# A minibinder against the strands of a nucleotidyltransferase domain-containing protein

The target was a nucleotidyltransferase domain-containing protein from Eubacteriales: MMEDFISALKAFSENNSFIESVILVGSYARGTNQEDSDLDIVVITPNKAEMVANQDFVQNFGKVLSKQTEYYGACTSVRVWYENGPEVEFGIAEPSWIERPLDRGTYKVLSDGYQIILDKKHYFENLTPEPSPSCR

The starting design was an 82-residue minibinder: QFNIYDVKEDPEDRAVLAIVEEAPPEEVADFAQNYQRLLEMIREAEGAGEDVTRLKQVLRKMRNRNRERIYEHLEELLEAAQ

The site lay mainly on the target's strands, from Leu65 through Tyr71 and at Arg79, Trp81 and Tyr82, with Val64, Tyr72, Glu83 and Gly85 in adjoining loops. All structures and binding effects here were model predictions, so experiments might show something different.

Each mutant was built on the best design so far, called the baseline, and compared with it. Substitutions always refer to the binder.

## Around the target's Leu65

Modeling suggested that, upon L55K, the binder gained a great deal of affinity for the target. The starting design had no reliable placement, whereas the mutant docked with Lys55, in helix 3, lying against the target's Leu65 and forming a salt bridge with its Glu83. Lysine has a hydrocarbon stem and a charged tip, which plausibly suited a hydrophobic spot beside an acid. This mutant became the baseline.

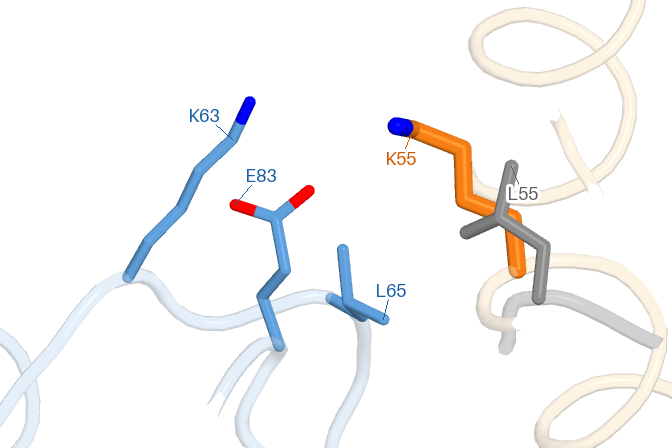
L55K is shown with the old side chain in gray, the new one in orange, and the target's Lys63, Leu65 and Glu83 in blue. Each close-up shows one of several predicted models, with close polar atoms joined by dashes; a bond that most other predictions lack is treated as absent in the text.

Against the target, the L38P mutant was predicted to perform far worse than the baseline. Leu38, in helix 2, had rested on the target's Leu65, and with proline the binder could no longer be placed reliably. Proline lacks the backbone NH that a helix needs, so it probably disturbed the helix as well as the contact.

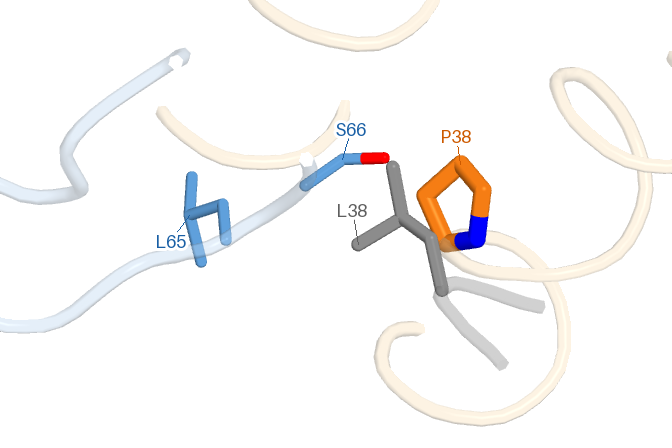
L38P is shown with the target's Leu65 and Ser66.

Think of L38H as a predicted downgrade to binding. His38 still met the target's Leu65 and added a hydrogen bond to its Ser66, but the binder's Asn34 lost a backbone hydrogen bond with that serine and its contact with the target's Lys67. The polar ring seemed to fit less well than leucine, at a neighbor's expense. Leu38 stayed.

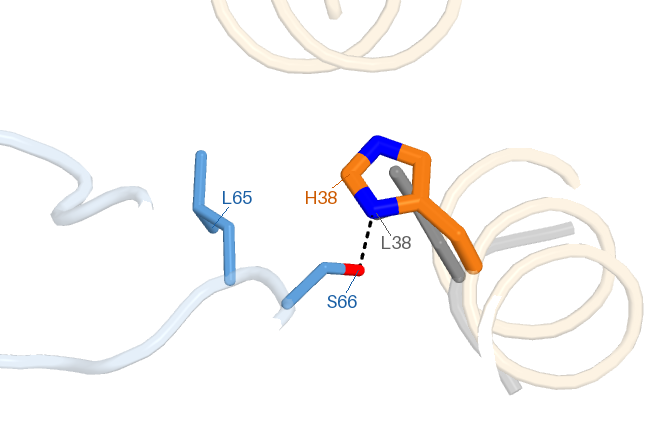
L38H is shown beside the target's Leu65 and Ser66.

## Helix 3 and the target's Gln68

Modeling suggested that, upon E68Q, the binder retained its affinity. Neither side chain at this helix 3 position held a contact with the target. Elsewhere, the binder's Met41 left the target's Leu65, and the binder's Glu27 came near the like-charged Glu70 of the target, without evident cost. Like every tie, this mutant was not carried forward.

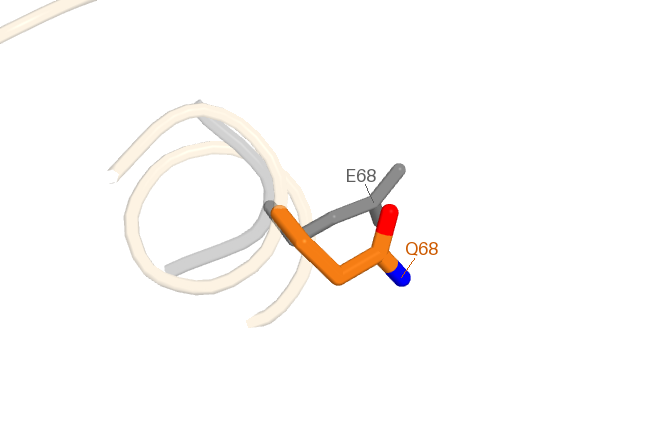
E68Q is shown, with no target residue near enough to draw.

Against the target, the N66F mutant was predicted to perform better than the baseline. Asn66, in helix 3, had hydrogen-bonded to the target's Gln68, which phenylalanine only grazed. The binder's Arg65 gained a hydrogen bond to the target's Tyr72, while Lys55 lost its salt bridge to the target's Glu83, so that bridge was apparently dispensable. The benefit may have been indirect, perhaps because phenylalanine suits a helix better than asparagine does. The baseline now carried L55K+N66F.

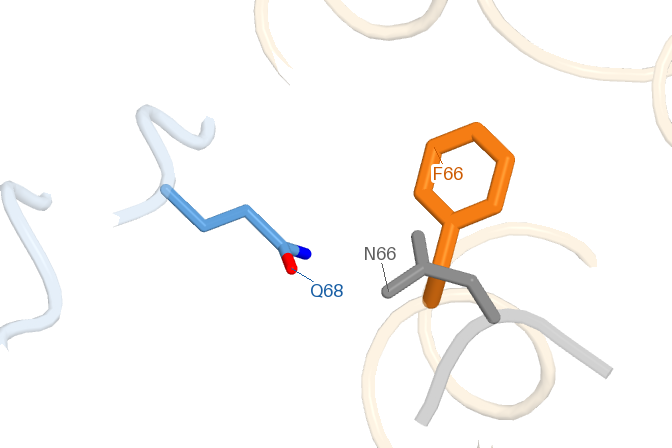
N66F is shown with the target's Gln68.

Think of M62L as neutral for predicted binding. Met62, in helix 3, had lain against the target's Ser66 and Trp81, and leucine lay against its Gln68 and Trp81. The binder's Asn34 lost its backbone hydrogen bond with the target's Ser66. Either hydrophobic side chain seemed able to cover the tryptophan, and the baseline was unchanged.

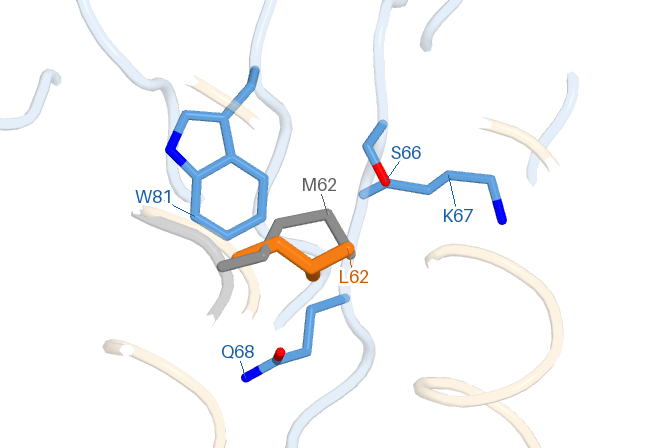
M62L is shown among the target's Ser66, Lys67, Gln68 and Trp81.

## The ends of the site and the binder's periphery

Modeling suggested that, upon E27R, the binder lost affinity. Glu27, in helix 2, had contacted the target's Glu70 and Tyr71 and hydrogen-bonded to that tyrosine's backbone, whereas arginine found no lasting partner. The binder's Glu26 and Leu38 also lost their contacts, and new ones with the target's Gln68 and Glu83 did not compensate. A carboxylate can accept a hydrogen bond from a backbone NH and arginine's side chain cannot, which may explain the preference.

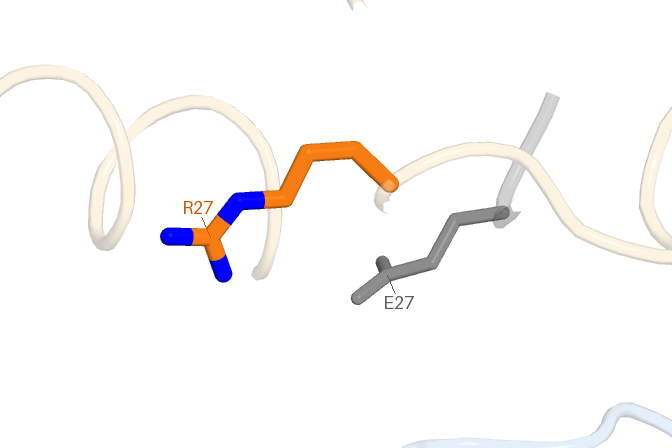
E27R is shown with the old binder laid onto the new pose and no target residue within drawing range.

Against the target, the E26M+R54L+F66T mutant was predicted to perform far worse than the baseline. No dependable complex emerged. Previously, the binder's Glu26 had met the target's Tyr71, and Phe66 had brushed the target's Gln68. Arg54, in helix 3, had lain along the target's Leu65 and hydrogen-bonded to the backbone of its Tyr82, Glu83 and Gly85. A leucine side chain cannot make such bonds, but this mutant could not assign the loss to any one substitution.

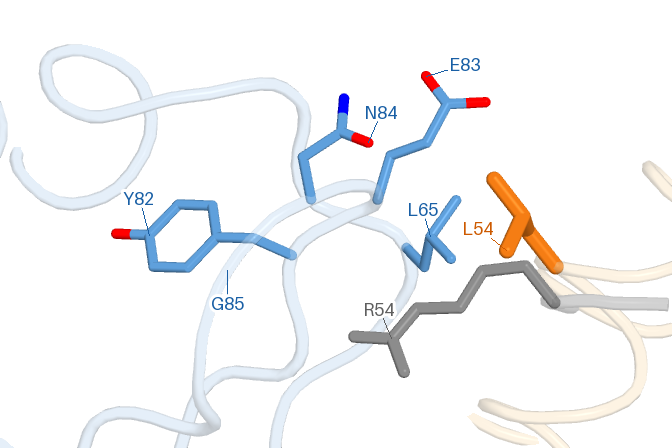
R54L is shown on the earlier design's pose, with the target's Leu65 and Tyr82 through Gly85.

Think of F2I as a neutral substitution in the predictions. Position 2 lay in a binder loop, where neither side chain engaged the target, and Phe2 stayed.

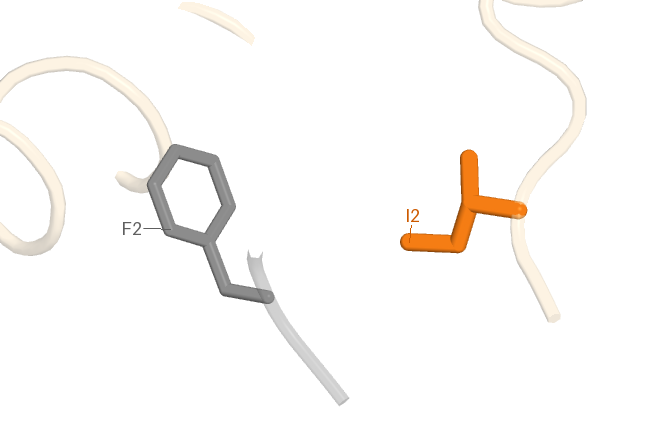
F2I is shown with the old binder laid onto the new pose and no target residue close enough to draw.

Modeling suggested that, upon L74Y, the binder kept about the same affinity. This helix 3 position made no lasting contact with either side chain. The binder's Val58 lost touch with the target's Leu65, with no clear consequence.

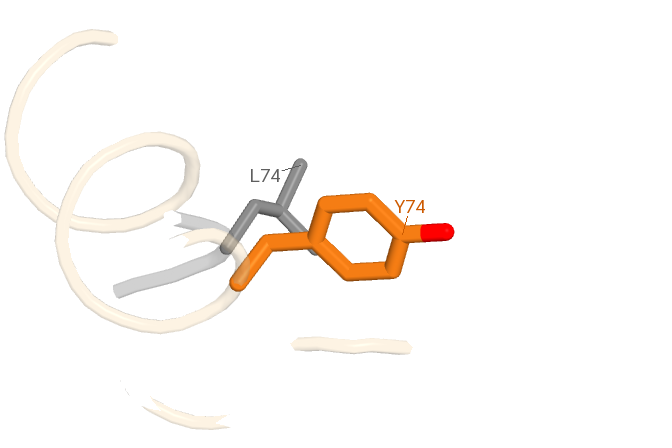
L74Y is shown, with no target residue within drawing range.

Against the target, the P24F+M62L+I70M mutant was predicted to perform better than the baseline. The binder's Leu62 again traded the target's Ser66 for Gln68 while keeping Trp81. Binder positions 24, in a loop, and 70, in helix 3, had no persistent target contact before or after. M62L alone had been neutral, so the gain presumably involved the other substitutions or the combination, but the contacts did not explain it. All three joined the baseline.

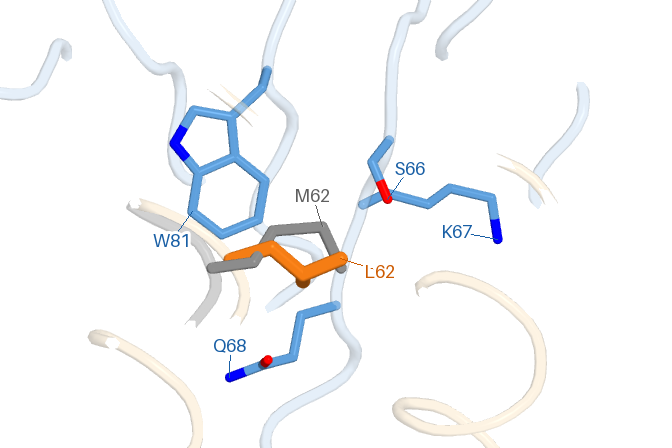
M62L is shown in the triple mutant with the target's Ser66, Lys67, Gln68 and Trp81.

Think of R54W+R69L+E72K, all in helix 3, as a large predicted downgrade. Trp54 contacted the target's Glu83 and kept a bond to its backbone, but lacked arginine's hold on the target's Leu65 and Tyr82. Leu69 still met the target's Glu70 and Tyr72 but lost the bond to its Tyr71 backbone, and the binder's Asp30 no longer nestled against the target's Thr69. In return, Lys72 sat closer against the target's Tyr72, and Lys55 regained its salt bridge. Losing the arginines' bonds to the backbone was a plausible cause, though no substitution was isolated.

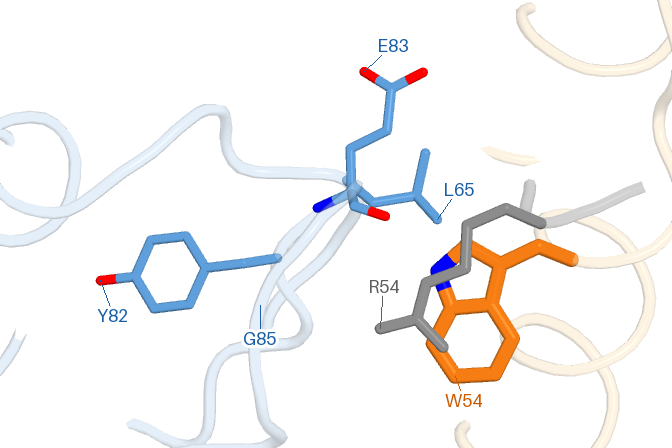
R54W is shown with the target's Leu65, Tyr82, Glu83 and Gly85.

Modeling suggested that, upon G47A, the binder retained its affinity. Alanine usually favors a helix more than glycine does, but neither residue at this helix 2 position engaged the target.

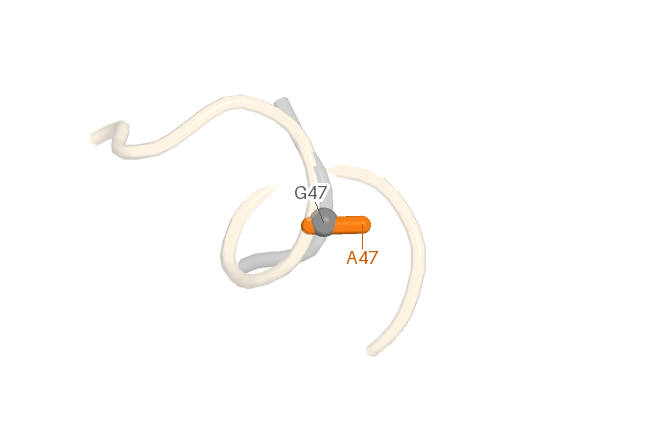
G47A is shown, with no target residue near enough to include.

## The target's Tyr71 strand, Trp81 and their surroundings

Against the target, the E27F+K55T+R69E mutant was predicted to perform far worse than the baseline. The binder's Glu27 and Arg69 had both bonded to the backbone of the target's Tyr71, and neither replacement did. Phe27 only skimmed the target's Gln68 and Thr69, while Glu69 bonded to the target's Tyr72 but set a negative charge beside its Glu70. Binder positions 54 and 55 both left the target's Leu65, and Arg54 lost its bond to the target's Glu83. A new salt bridge from Lys61 to the target's Glu87 did not make up the difference. Repulsion and lost backbone bonds may both have contributed.

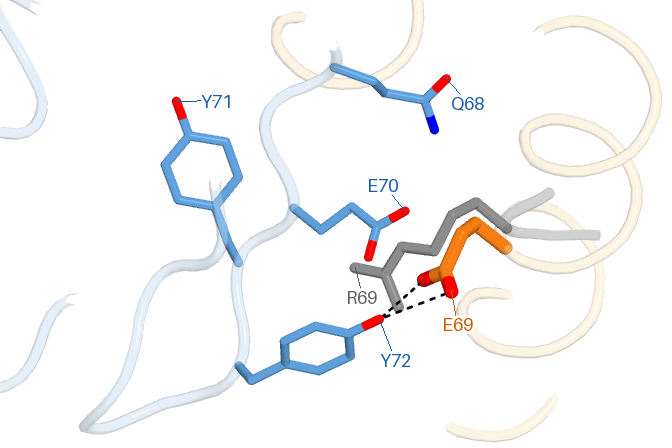
R69E is shown with the target's Gln68, Glu70, Tyr71 and Tyr72.

Think of E26R+D30A+F66Y as a downgrade to modeled binding. In helix 2, Glu26 had hydrogen-bonded to the target's Tyr71, and Asp30 to both side chain and backbone of the target's Thr69. Neither replacement held a contact, and the binder's Glu27 and Asn34 lost contacts too. Tyr66 grazed the target's Gln68 just as phenylalanine had. The pattern suggested that helix 2 had loosened from the strand, though the three effects could not be separated.

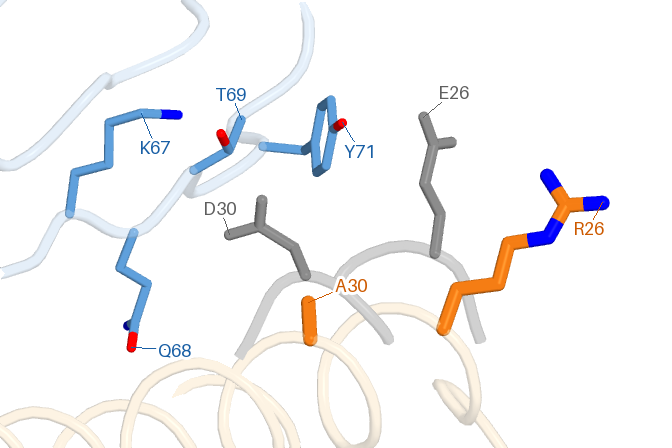
D30A and E26R are shown with the target's Lys67, Gln68, Thr69 and Tyr71.

Modeling suggested that, upon V58L, the binder lost a great deal of affinity. Both side chains at this helix 3 position touched the target's Leu65 and Trp81, but with leucine the binder's Lys55 lost the former and its Lys61 the latter. A new bond from Arg69 to the target's Tyr72 did not offset this. The space probably fitted valine closely, so that a longer, differently branched side chain displaced its neighbors.

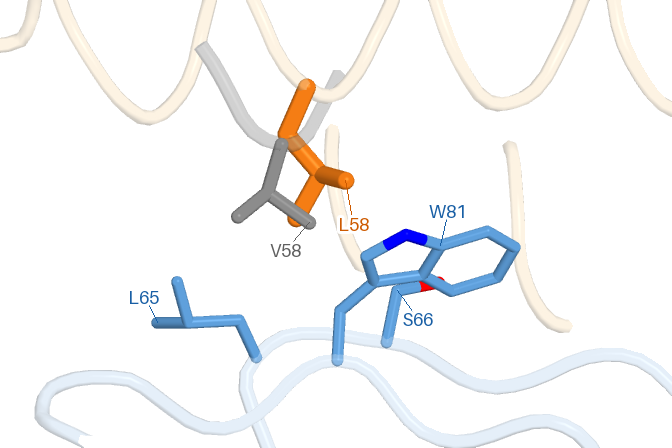
V58L is shown with the target's Leu65, Ser66 and Trp81.

Against the target, the E26M mutant was predicted to perform far worse than the baseline. Glu26 had leaned on and hydrogen-bonded to the target's Tyr71, whereas methionine held no contact and the binder adopted a different pose. Glutamate probably helped fix the position of helix 2, which fitted arginine's failure to keep that contact. E26M might therefore have sufficed to spoil the earlier E26M+R54L+F66T mutant, although the baseline then was different.

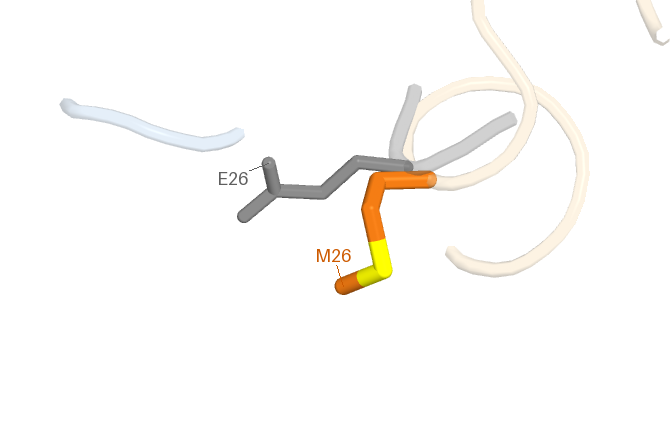
E26M is shown with the old binder laid onto the new pose and no target residue near enough to draw.

Think of H73L as neutral for computed binding. Neither histidine nor leucine at this helix 3 position found a steady partner on the target.

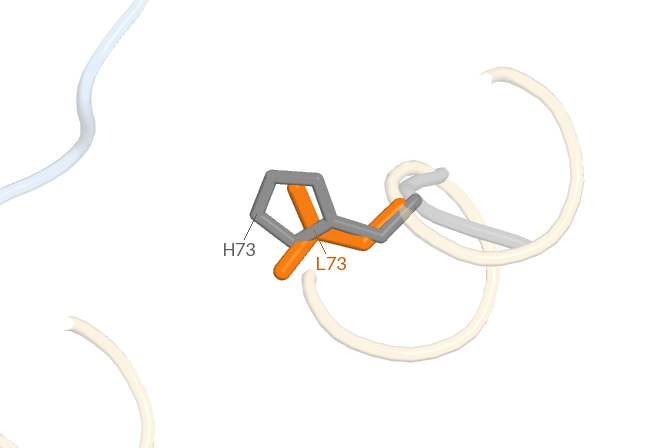
H73L is shown, with no target residue within drawing range.

Modeling suggested that, upon E68Q in this later baseline, the binder again retained its affinity. The position still lay outside the interface, and the binder kept Glu68.

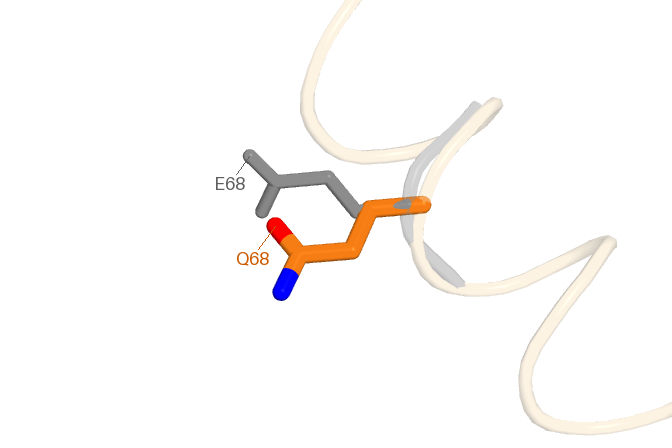
E68Q is shown, with no target residue close enough to include.

## The interface as a whole

The best design carried P24F+L55K+M62L+N66F+I70M. Its interface was modeled with confidence, and it was predicted to bind far better than the start.

Its sequence was: QFNIYDVKEDPEDRAVLAIVEEAFPEEVADFAQNYQRLLEMIREAEGAGEDVTRKKQVLRKLRNRFRERMYEHLEELLEAAQ

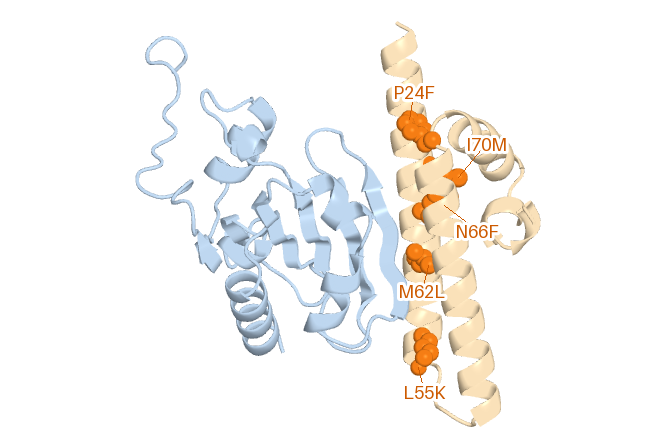
The final complex is shown with the target in pale blue, the binder in pale orange, and side chains that differ from the start as orange spheres.

The predictions favored a closely fitted hydrophobic center. The binder's Leu38 and Met41, joined by Arg54 and Lys55, covered the target's Leu65. Its Lys61, Leu62 and Arg65 covered the target's Trp81, and its Val58 spanned both patches. Binder position 55 favored lysine over leucine, 38 leucine over histidine or proline, and 58 valine over leucine, while 62 accepted methionine or leucine. At the rim, position 66 favored phenylalanine over asparagine.

Around that center, the predictions favored polar side chains, many bonded to the target's backbone. Helix 2 offered the acids Glu26, Glu27 and Asp30 to the target's Tyr71 and Thr69, and the amide of Asn34 to its Lys67. Helix 3 offered arginines: Arg54 to the target's Tyr82 and Glu83, and Arg65 and Arg69 to its Glu70 through Tyr72. The support for the binder's Asp30, Arg54 and Arg69 came from combined mutants only, and single substitutions away from the interface changed little. The predictions argued against proline at binder position 38, extra bulk at 58, and giving up the acids and arginines that held the two ends of the site.